Interviewer: How does a small protein grip a surface where acidic side chains lie among greasy patches and exposed strand edges? The target is a flagellin from Natrialbaceae: MPIPGYDSGTVAEFTLERSGARLDVVAGVVPEHVGLEPAAVDPPAGALSNPVDLVGVDDLRALEAIRVELVYDPTGLPPGASPTDVAVGVETDDGWSPLRSAVDLEETTVTAVSNDRPPGSTVVAIHDETAGEPA

The starting design is an 87-residue minibinder: QRYRRLFDKPVIIKFGGENRPYYLAMDDDGNIVLVDKNDEPFENPDNANLMFILRDEESGTIISIIFDEDGKIKVFISKKKPKKKIQ

Predicted starting complex, target first:
């Protein structure tokens, strides 16, 4: 008898090393074109990483979770900021919107997990006082 | 509360710079939880969306553990290596 709560799915892992970005996906179907690319957009003022495009995430089927991890530059934080005031920002029509994020101070990475598609497909590490949390 | 462990390998969770092992388990009501070595549940009081991936290299089993916004844990099992794309 299978253990209750177990489902089958696909785990996909993507790395864009030159941008310090990782993408992890749990979904029923992950098409071949899904991945990470450097974004062409200009970073927002005070960006802590290079912008990255989450390619093809709209084509994921039966999405259960998506995790974005970005290496960030802690020297870019303004004076007086908490070292954990870092979030994954996603580009929307209204500008860069922070996602609830976890900060790893030792690895200088910021991670956001969502159970639904994010509201946009371009991400960057940003300074944000409310959305980042220590890991 | 009594907990039945579902998998023999722990997930490692980082708190305050310290790594702590937690085990996938089931309580008496059939709910999936993570518990430490003392059967103390992992606390997720703000219902953060969390994802953990456990790999059993011997069997090739991959277990994905996902916390949703309601604080429920979903578990997914795959018998295949995950897609890996390094660019």
């Amino acid at each position: 008898m299978p253990i209750p709560g177990y489902d089958s799915g696909t785990v996909a892992e993507f790395t864009l090393e030159r941008s310090g970005a990782r993408l992890d996906v749990v979904a029923g179907v992950v098409p071949e074109h899904v991945g990470l690319e450097p974004a062409a957009v200009d970073p927002p003022a005070g960006a802590l990483s290079n912008p990255v495009d989450l390619v093809g995430v709209d084509d994921l089927r039966a999405l259960e979770a998506i995790r974005v991890e970005l290496v960030y530059d802690p020297t870019g934080l303004p004076p007086g900021a908490s070292p954990t005031d870092v979030a994954v920002g996603v580009e929307t029509d209204d500008g860069w919107s922070p996602l609830r994020s976890a900060v790893d101070l030792e690895e200088t990475t910021v991670t956001a997990v969502s159970n639904d598609r994010p509201p946009g497909s371009t991400v960057v590490a940003i300074h944000d006082e409310t959305a980042g949390e220590p890991a | 509360q009594r907990y039945r462990r579902l998998f023999d390998k722990p997930v490692i969770i980082k708190f305050g710079g310290e790594n702590r092992p937690y085990y996938l388990a089931m309580d008496d009501d059939g709910n999936i939880v993570l518990v430490d070595k003392n059967d103390e549940p992992f606390e997720n009081p703000d219902n953060a969306n969390l994802m953990f991936i456990l790999r059993d290299e011997e069997s090739g089993t991959i277990i994905s553990i996902i916390f949703d916004e309601d604080g429920k844990i979903k578990v997914f099992i795959s018998k295949k290596k995950p897609k890996k794309k390094i660019q």

Designer: It has to balance charge, packing and backbone hydrogen bonds. The structures here, and the effect of each edit, are inferred from computation, not measured. Every step starts from the working design, the best so far. Edited residues are the binder's, and the partners they touch are the target's.

Interviewer: Take tyrosine in place of Met51 and histidine in place of Phe76. Met51 lies against target Val26, Ala65 and Val113, and Phe76 against Asp7, Val26 and Glu64. What happens?

Designer: Predicted binding is far weaker, so both edits are dropped. No reliable pose emerges. Bulk or polarity may disrupt the packing around Val26, but either edit could be responsible.

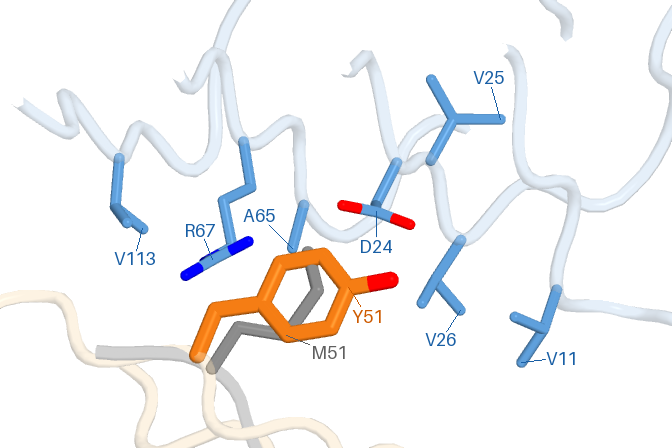
Tyrosine (orange) in place of Met51 (gray), with target residues including Val26, Ala65 and Val113 in blue. These views use one predicted model apiece and draw its polar contacts as dashes; the discussion ignores those that don't recur across predictions.

Interviewer: What about arginine in place of Ala48, which grazes Arg100, and glutamine in place of Ile77, which touches Tyr6 and pairs with Asp7's backbone?

Designer: Predicted binding is stronger, and both edits enter the working design. From its loop, Arg48 meets Arg100, forms a salt bridge with Glu133 and hydrogen-bonds to Pro134's backbone. Gln77 still touches Tyr6. The new bonds plausibly outweigh repulsion between the arginines.

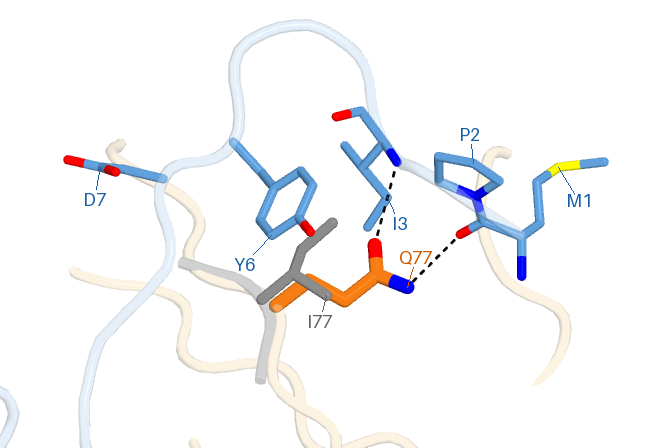
Glutamine in place of Ile77, with target Ile3, Tyr6 and Asp7.

Interviewer: And alanine in place of Leu50, which brushes Val113, with proline in place of Ser64, a strand residue against Val26?

Designer: Predicted binding is about the same, so neither is kept. Pro64 adds contact with Val11 while binder Ile62 loses it, perhaps an even trade.

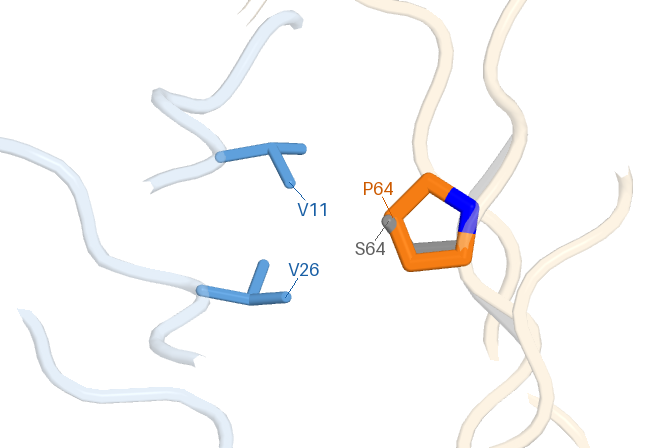
Proline in place of Ser64, with target Val11 and Val26.

Interviewer: Next is glutamate in place of both Asp68 and Lys80, which only skim Asn115 and Thr10, respectively.

Designer: There is little change in predicted binding, and the working design stands. Glu68 sits near the like charge of target Glu64, and Glu80 has no steady partner. Both positions seem peripheral.

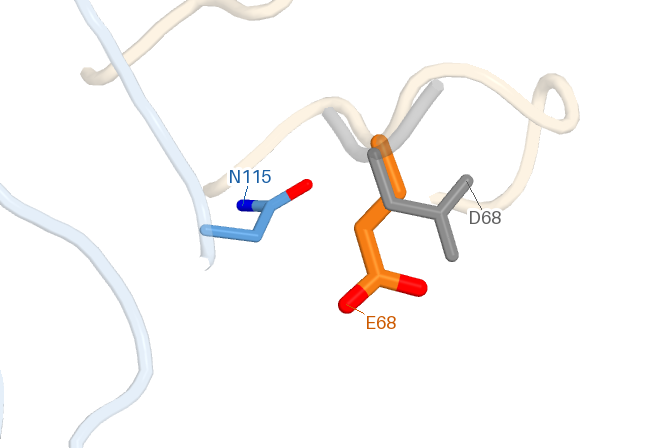
Glutamate in place of Asp68, with target Asn115.

Interviewer: On the binder's terminal strand, consider threonine in place of Lys85 and tyrosine in place of Ile86. Lys85 pairs its backbone with Glu13 and Thr15, and Ile86 touches Glu17.

Designer: This gives stronger predicted binding, and both are carried forward. Thr85 now touches Glu17, while Tyr86 lies against Phe14, Leu16, Gly35 and Leu36 and pairs its backbone with Thr15 and Glu17. The strand appears to shift register, seating the ring on a hydrophobic patch.

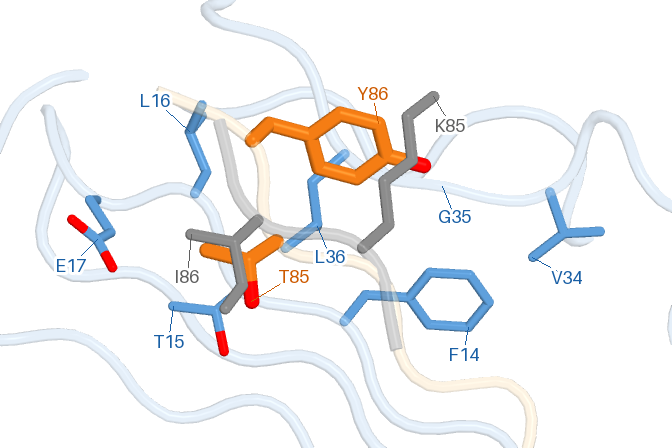
Threonine in place of Lys85 and tyrosine in place of Ile86, with target Phe14, Leu16, Glu17 and Leu36.

Interviewer: What of methionine in place of Leu6, which contacts Ile3, and valine in place of Arg48, the partner of Glu133?

Designer: Predicted binding becomes far weaker, and both are discarded. Met6 moves to target Met1. Val48 touches Arg100 but loses the bonds to Glu133 and Pro134, a likely cost, though the Leu6 edit may contribute.

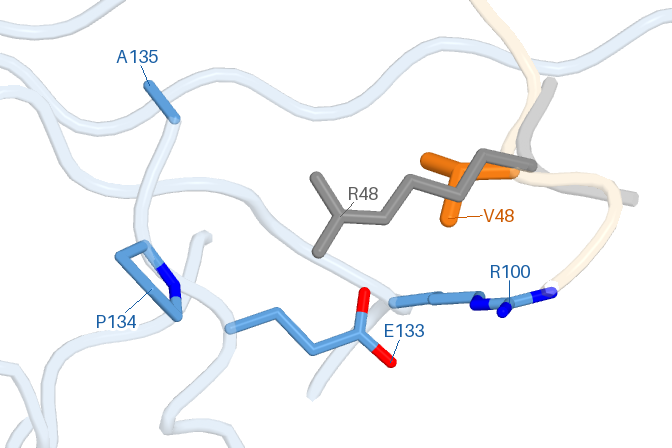
Valine in place of Arg48, with target Arg100, Glu133 and Pro134.

Interviewer: Suppose we have tryptophan in place of Ile32, which grazes Pro4, and asparagine in place of Gln87, whose backbone bonds to Arg18.

Designer: Predicted binding holds level, so neither stays. Trp32 reaches Ile3 and Tyr6, while Asn87 loses the Arg18 bonds. Gain and loss may cancel.

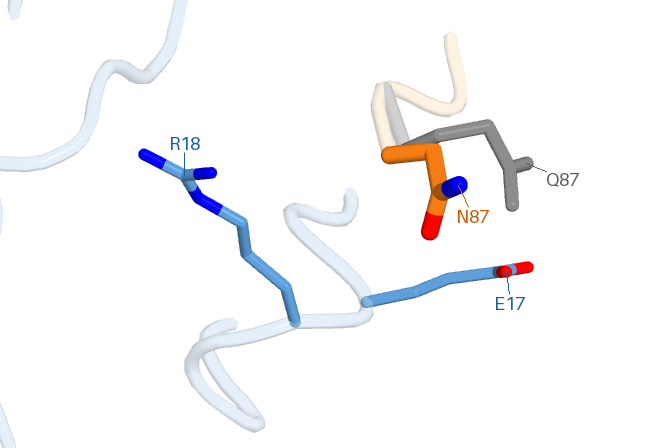
Asparagine in place of Gln87, with target Glu17 and Arg18.

Interviewer: How about serine in place of Asp46 and glycine in place of Arg55? Asp46 sits near Glu133 and bonds to Arg100 through its backbone, while Arg55 forms a salt bridge with Glu13.

Designer: Binding is predicted to be weaker, and the pair is dropped. Ser46 keeps the backbone bond, but Gly55 has no stable contact. Losing the bridge, or loosening a strand with glycine, could explain it.

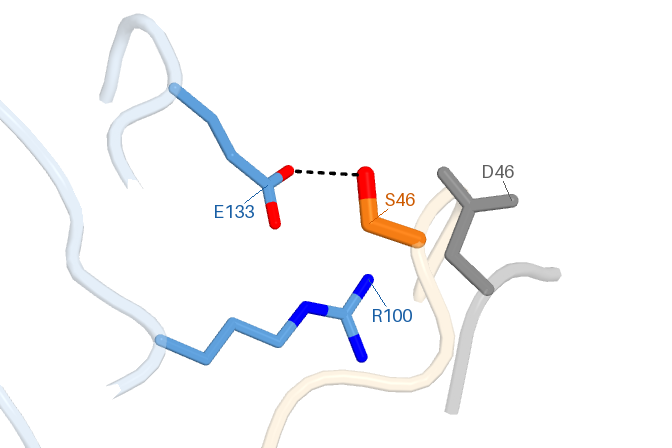
Serine in place of Asp46, with target Arg100 and Glu133.

Interviewer: Now lysine in place of Ser64, against Val26, and asparagine in place of Glu69, a loop residue that hardly reaches Asn115?

Designer: Weaker predicted binding rules these out. Lys64 gains a salt bridge with Asp24 and Asn69 bonds to Asn115, but binder Met51 loses its bond to Arg67, and binder Ile53 leaves Val11 and Glu13. The long lysine may crowd its neighbours.

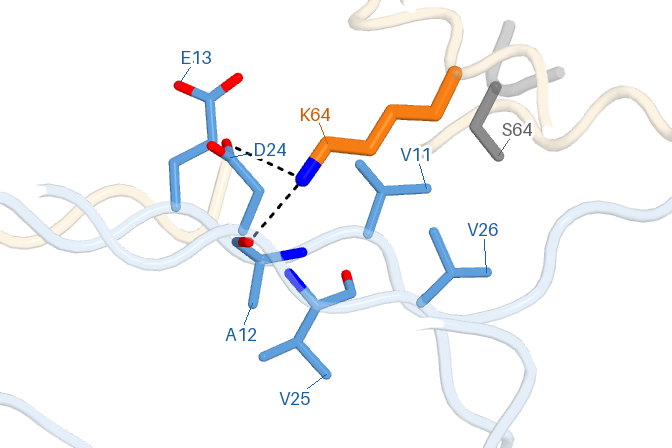
Lysine in place of Ser64, with target Val11, Asp24 and Val26.

Interviewer: And tyrosine in place of both Arg4 and Glu69, which only brush Pro4 and Asn115, respectively?

Designer: Predicted binding is weaker, so neither is kept. Tyr4 finds no lasting partner, while Tyr69 touches and bonds to Asn115. These contacts don't explain the decline.

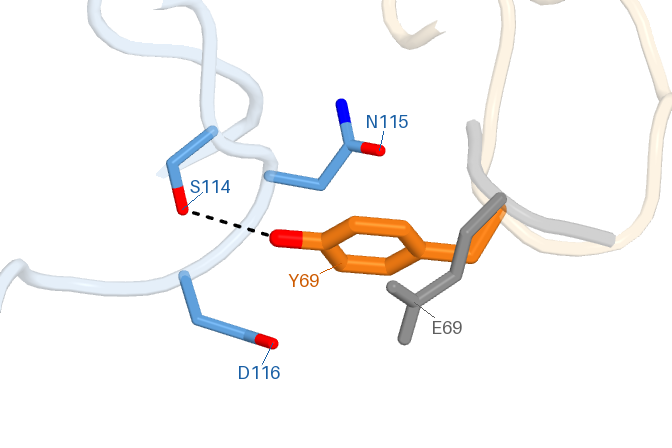
Tyrosine in place of Glu69, with target Ser114, Asn115 and Asp116.

Interviewer: Consider glutamate in place of Lys84 and phenylalanine in place of Tyr86. Both old residues pair with the target's strand; Lys84 also forms a salt bridge with Glu32, and Tyr86 covers the Phe14 patch.

Designer: The prediction is weaker binding, and both are dropped. The new residues make only glancing contact, and their backbone pairing disappears. Repulsion from Glu32, loss of the tyrosine hydroxyl, or both may peel the strand away.

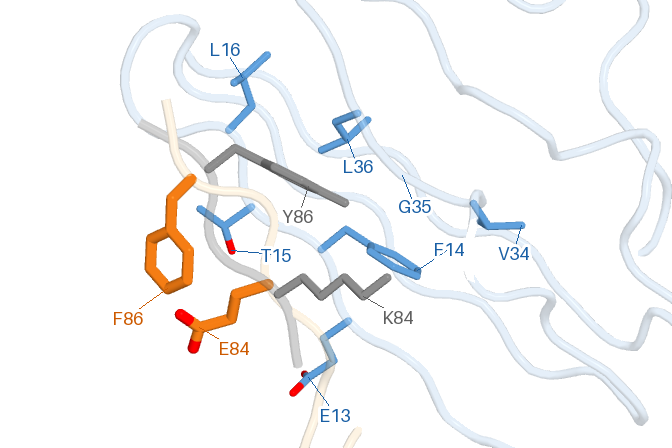
Glutamate in place of Lys84 and phenylalanine in place of Tyr86, with target Phe14, Thr15 and Leu16.

Interviewer: What about methionine in place of Phe76, against Asp7, Val26 and Glu64, and arginine in place of Lys83, against Glu13?

Designer: Predicted binding hardly moves, leaving the working design as it is. Met76 keeps the same partners, suggesting that a ring is dispensable. Arg83 gains a salt bridge with Glu13, but some packing is lost elsewhere.

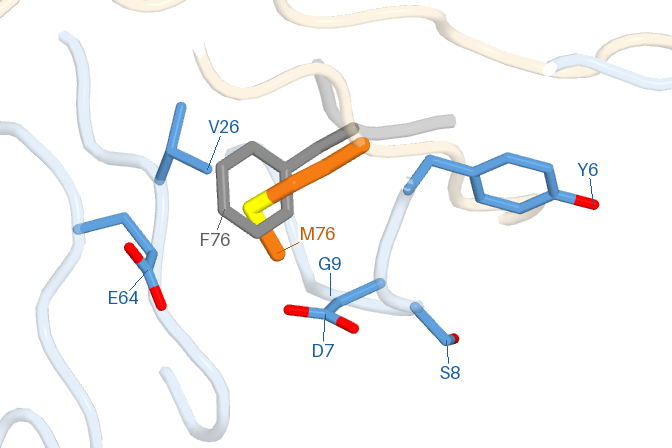
Methionine in place of Phe76, with target Asp7, Val26 and Glu64.

Interviewer: This step puts arginine in place of Lys14, which forms salt bridges with Asp104 and Glu106, and aspartate in place of Pro82, which skims Glu13.

Designer: Predicted binding is stronger, and both join the working design. Arg14 keeps only the Asp104 bridge. Asp82 touches Ala12 and pairs its backbone with Val11 and Glu13. Proline lacks an amide hydrogen, so replacing it probably lets the strand pairing extend, although neither edit is tested alone.

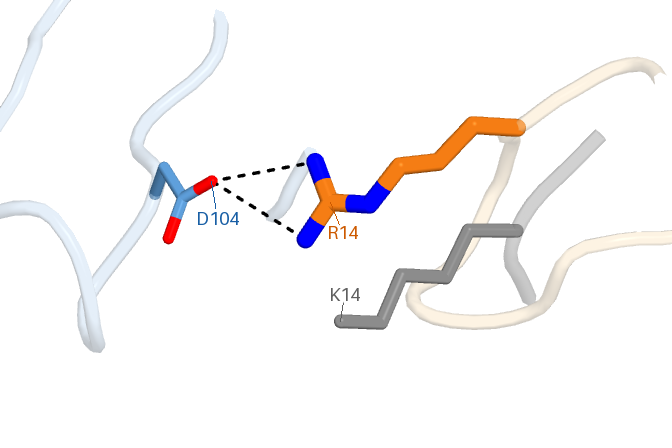
Arginine in place of Lys14, with target Asp104 and the old binder laid onto the new pose.

Interviewer: And tyrosine in place of both Ile32, now against Tyr6, and Phe52, which has no steady target contact?

Designer: These bring weaker predicted binding and are set aside. Tyr32 only grazes Gly5 and Tyr6, Tyr52 gains no partner, and binder Met51 loses Val26 and Ala65. The Phe52 edit may disturb its neighbour.

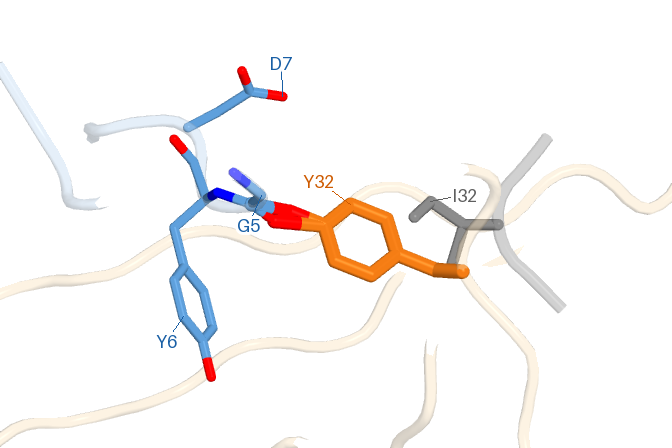
Tyrosine in place of Ile32, with target Gly5, Tyr6 and Asp7.

Interviewer: What if tyrosine in place of Ile32, beside Tyr6, comes with valine in place of Phe76, beside Asp7, Val26 and Glu64?

Designer: Predicted binding is essentially unchanged, and neither is adopted. Tyr32 now hydrogen-bonds to the target backbone from Pro4 to Tyr6, and Val76 touches Asp7, Gly9 and Val26. Losses elsewhere, including binder Arg14's salt bridge, may offset the gains.

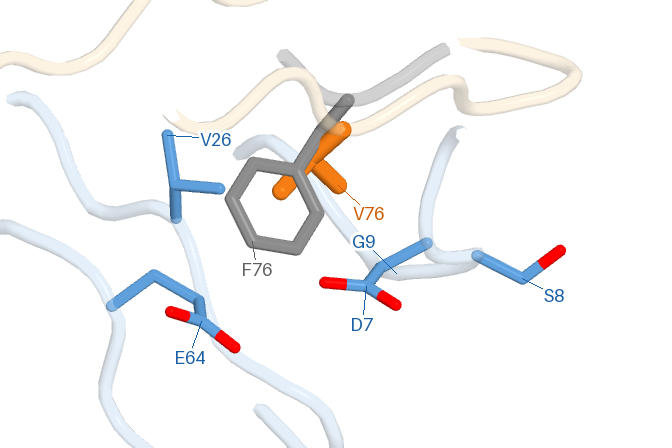
Valine in place of Phe76, with target Asp7, Gly9 and Val26.

Interviewer: Take threonine in place of Asn49, which touches Val113 and bonds to Asn115, and glutamate in place of Lys74, the salt-bridge partner of Glu64.

Designer: Predicted binding comes out weaker, so both go. Thr49 touches Val113 and Ser114 but loses the hydrogen bond, while Glu74 faces Glu64 with a like charge. Either could hurt.

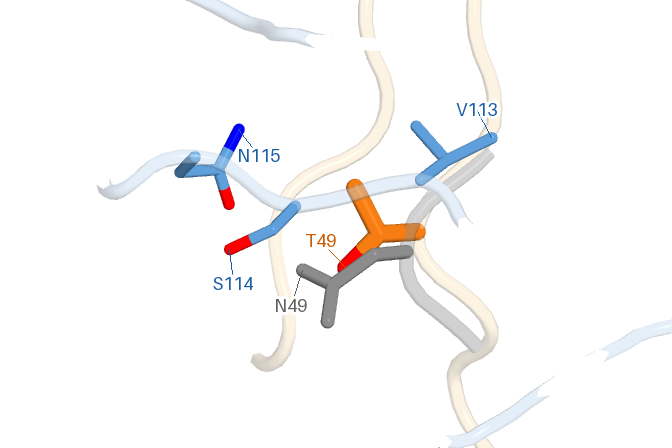
Threonine in place of Asn49, with target Val113, Ser114 and Asn115.

Interviewer: How about serine in place of Asn47, which grazes Arg100, and tyrosine in place of Gln77, which touches Pro2 and Ile3 and pairs with Asp7?

Designer: Binding is predicted to be weaker, and the working design stands. Ser47's backbone bonds to Arg100. Tyr77 lies along Ile3, Pro4 and Gly5 but loses the Asp7 pairing. The ring may rearrange the target's N-terminal loop unfavorably.

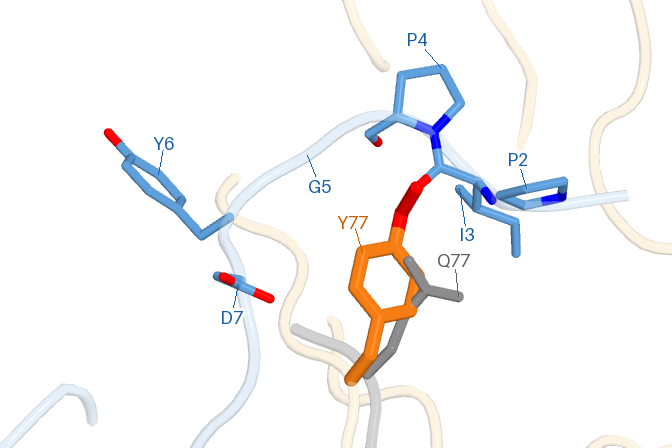
Tyrosine in place of Gln77, with target Ile3, Pro4, Gly5 and Asp7.

Interviewer: And methionine in place of Ile62, against Val11, with histidine in place of Tyr86, on the Phe14 patch?

Designer: Predicted binding is far weaker, and neither is kept. Met62 still touches Val11. His86 retains its backbone pairing and Leu16 contact but loses Phe14, Gly35 and Leu36. Its smaller, more polar ring probably covers the patch poorly, though Met62 may share the blame.

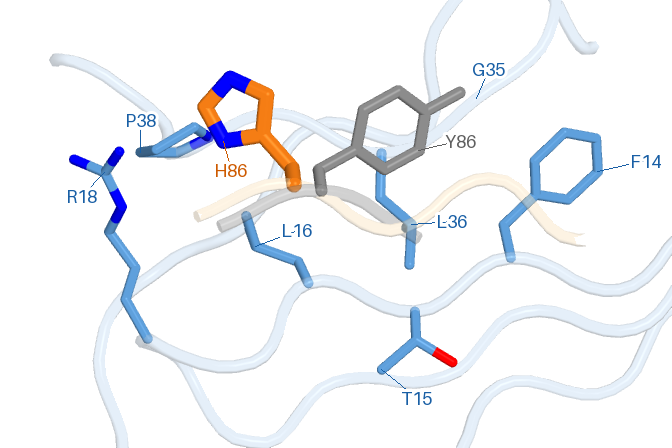
Histidine in place of Tyr86, with target Phe14, Leu16, Gly35 and Leu36.

Interviewer: Which design is best overall?

Designer: The one carrying Arg14, Arg48, Gln77, Asp82, Thr85 and Tyr86, with a confidently modelled interface and far stronger predicted binding than the start: QRYRRLFDKPVIIRFGGENRPYYLAMDDDGNIVLVDKNDEPFENPDNRNLMFILRDEESGTIISIIFDEDGKIKVFQSKKKDKKTYQ

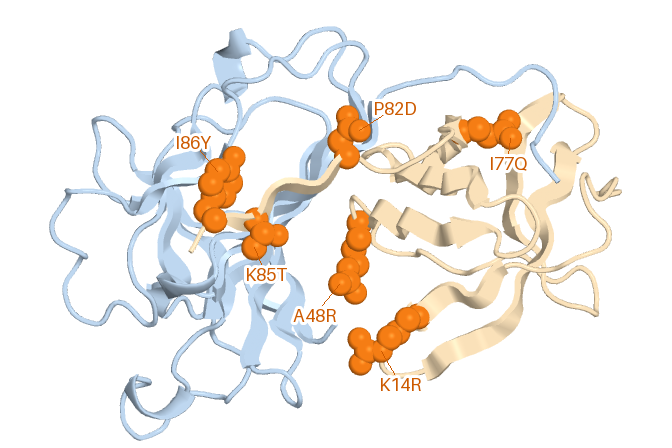
The final complex, with the target pale blue, the binder pale orange and side chains that differ from the start as orange spheres.

Interviewer: So what does this target want from a binder?

Designer: The predictions favor a strand paired along target Val11 to Glu17, with a backbone hydrogen-bond donor at binder position 82 and tyrosine at 86 covering the hydrophobic patch. Around target Val26, they favor binder Met51 and a nonpolar side chain at 76, where methionine and valine appear tolerated. They also favor positive side chains at binder positions 48, 74 and 84, facing target Glu133, Glu64 and Glu32.

Because the edits come in pairs, these assignments are inferences. The predictions argue against acids at binder positions 74 and 84, glycine at 55, histidine at 76 or 86, and new contacts that displace existing packing or backbone pairing.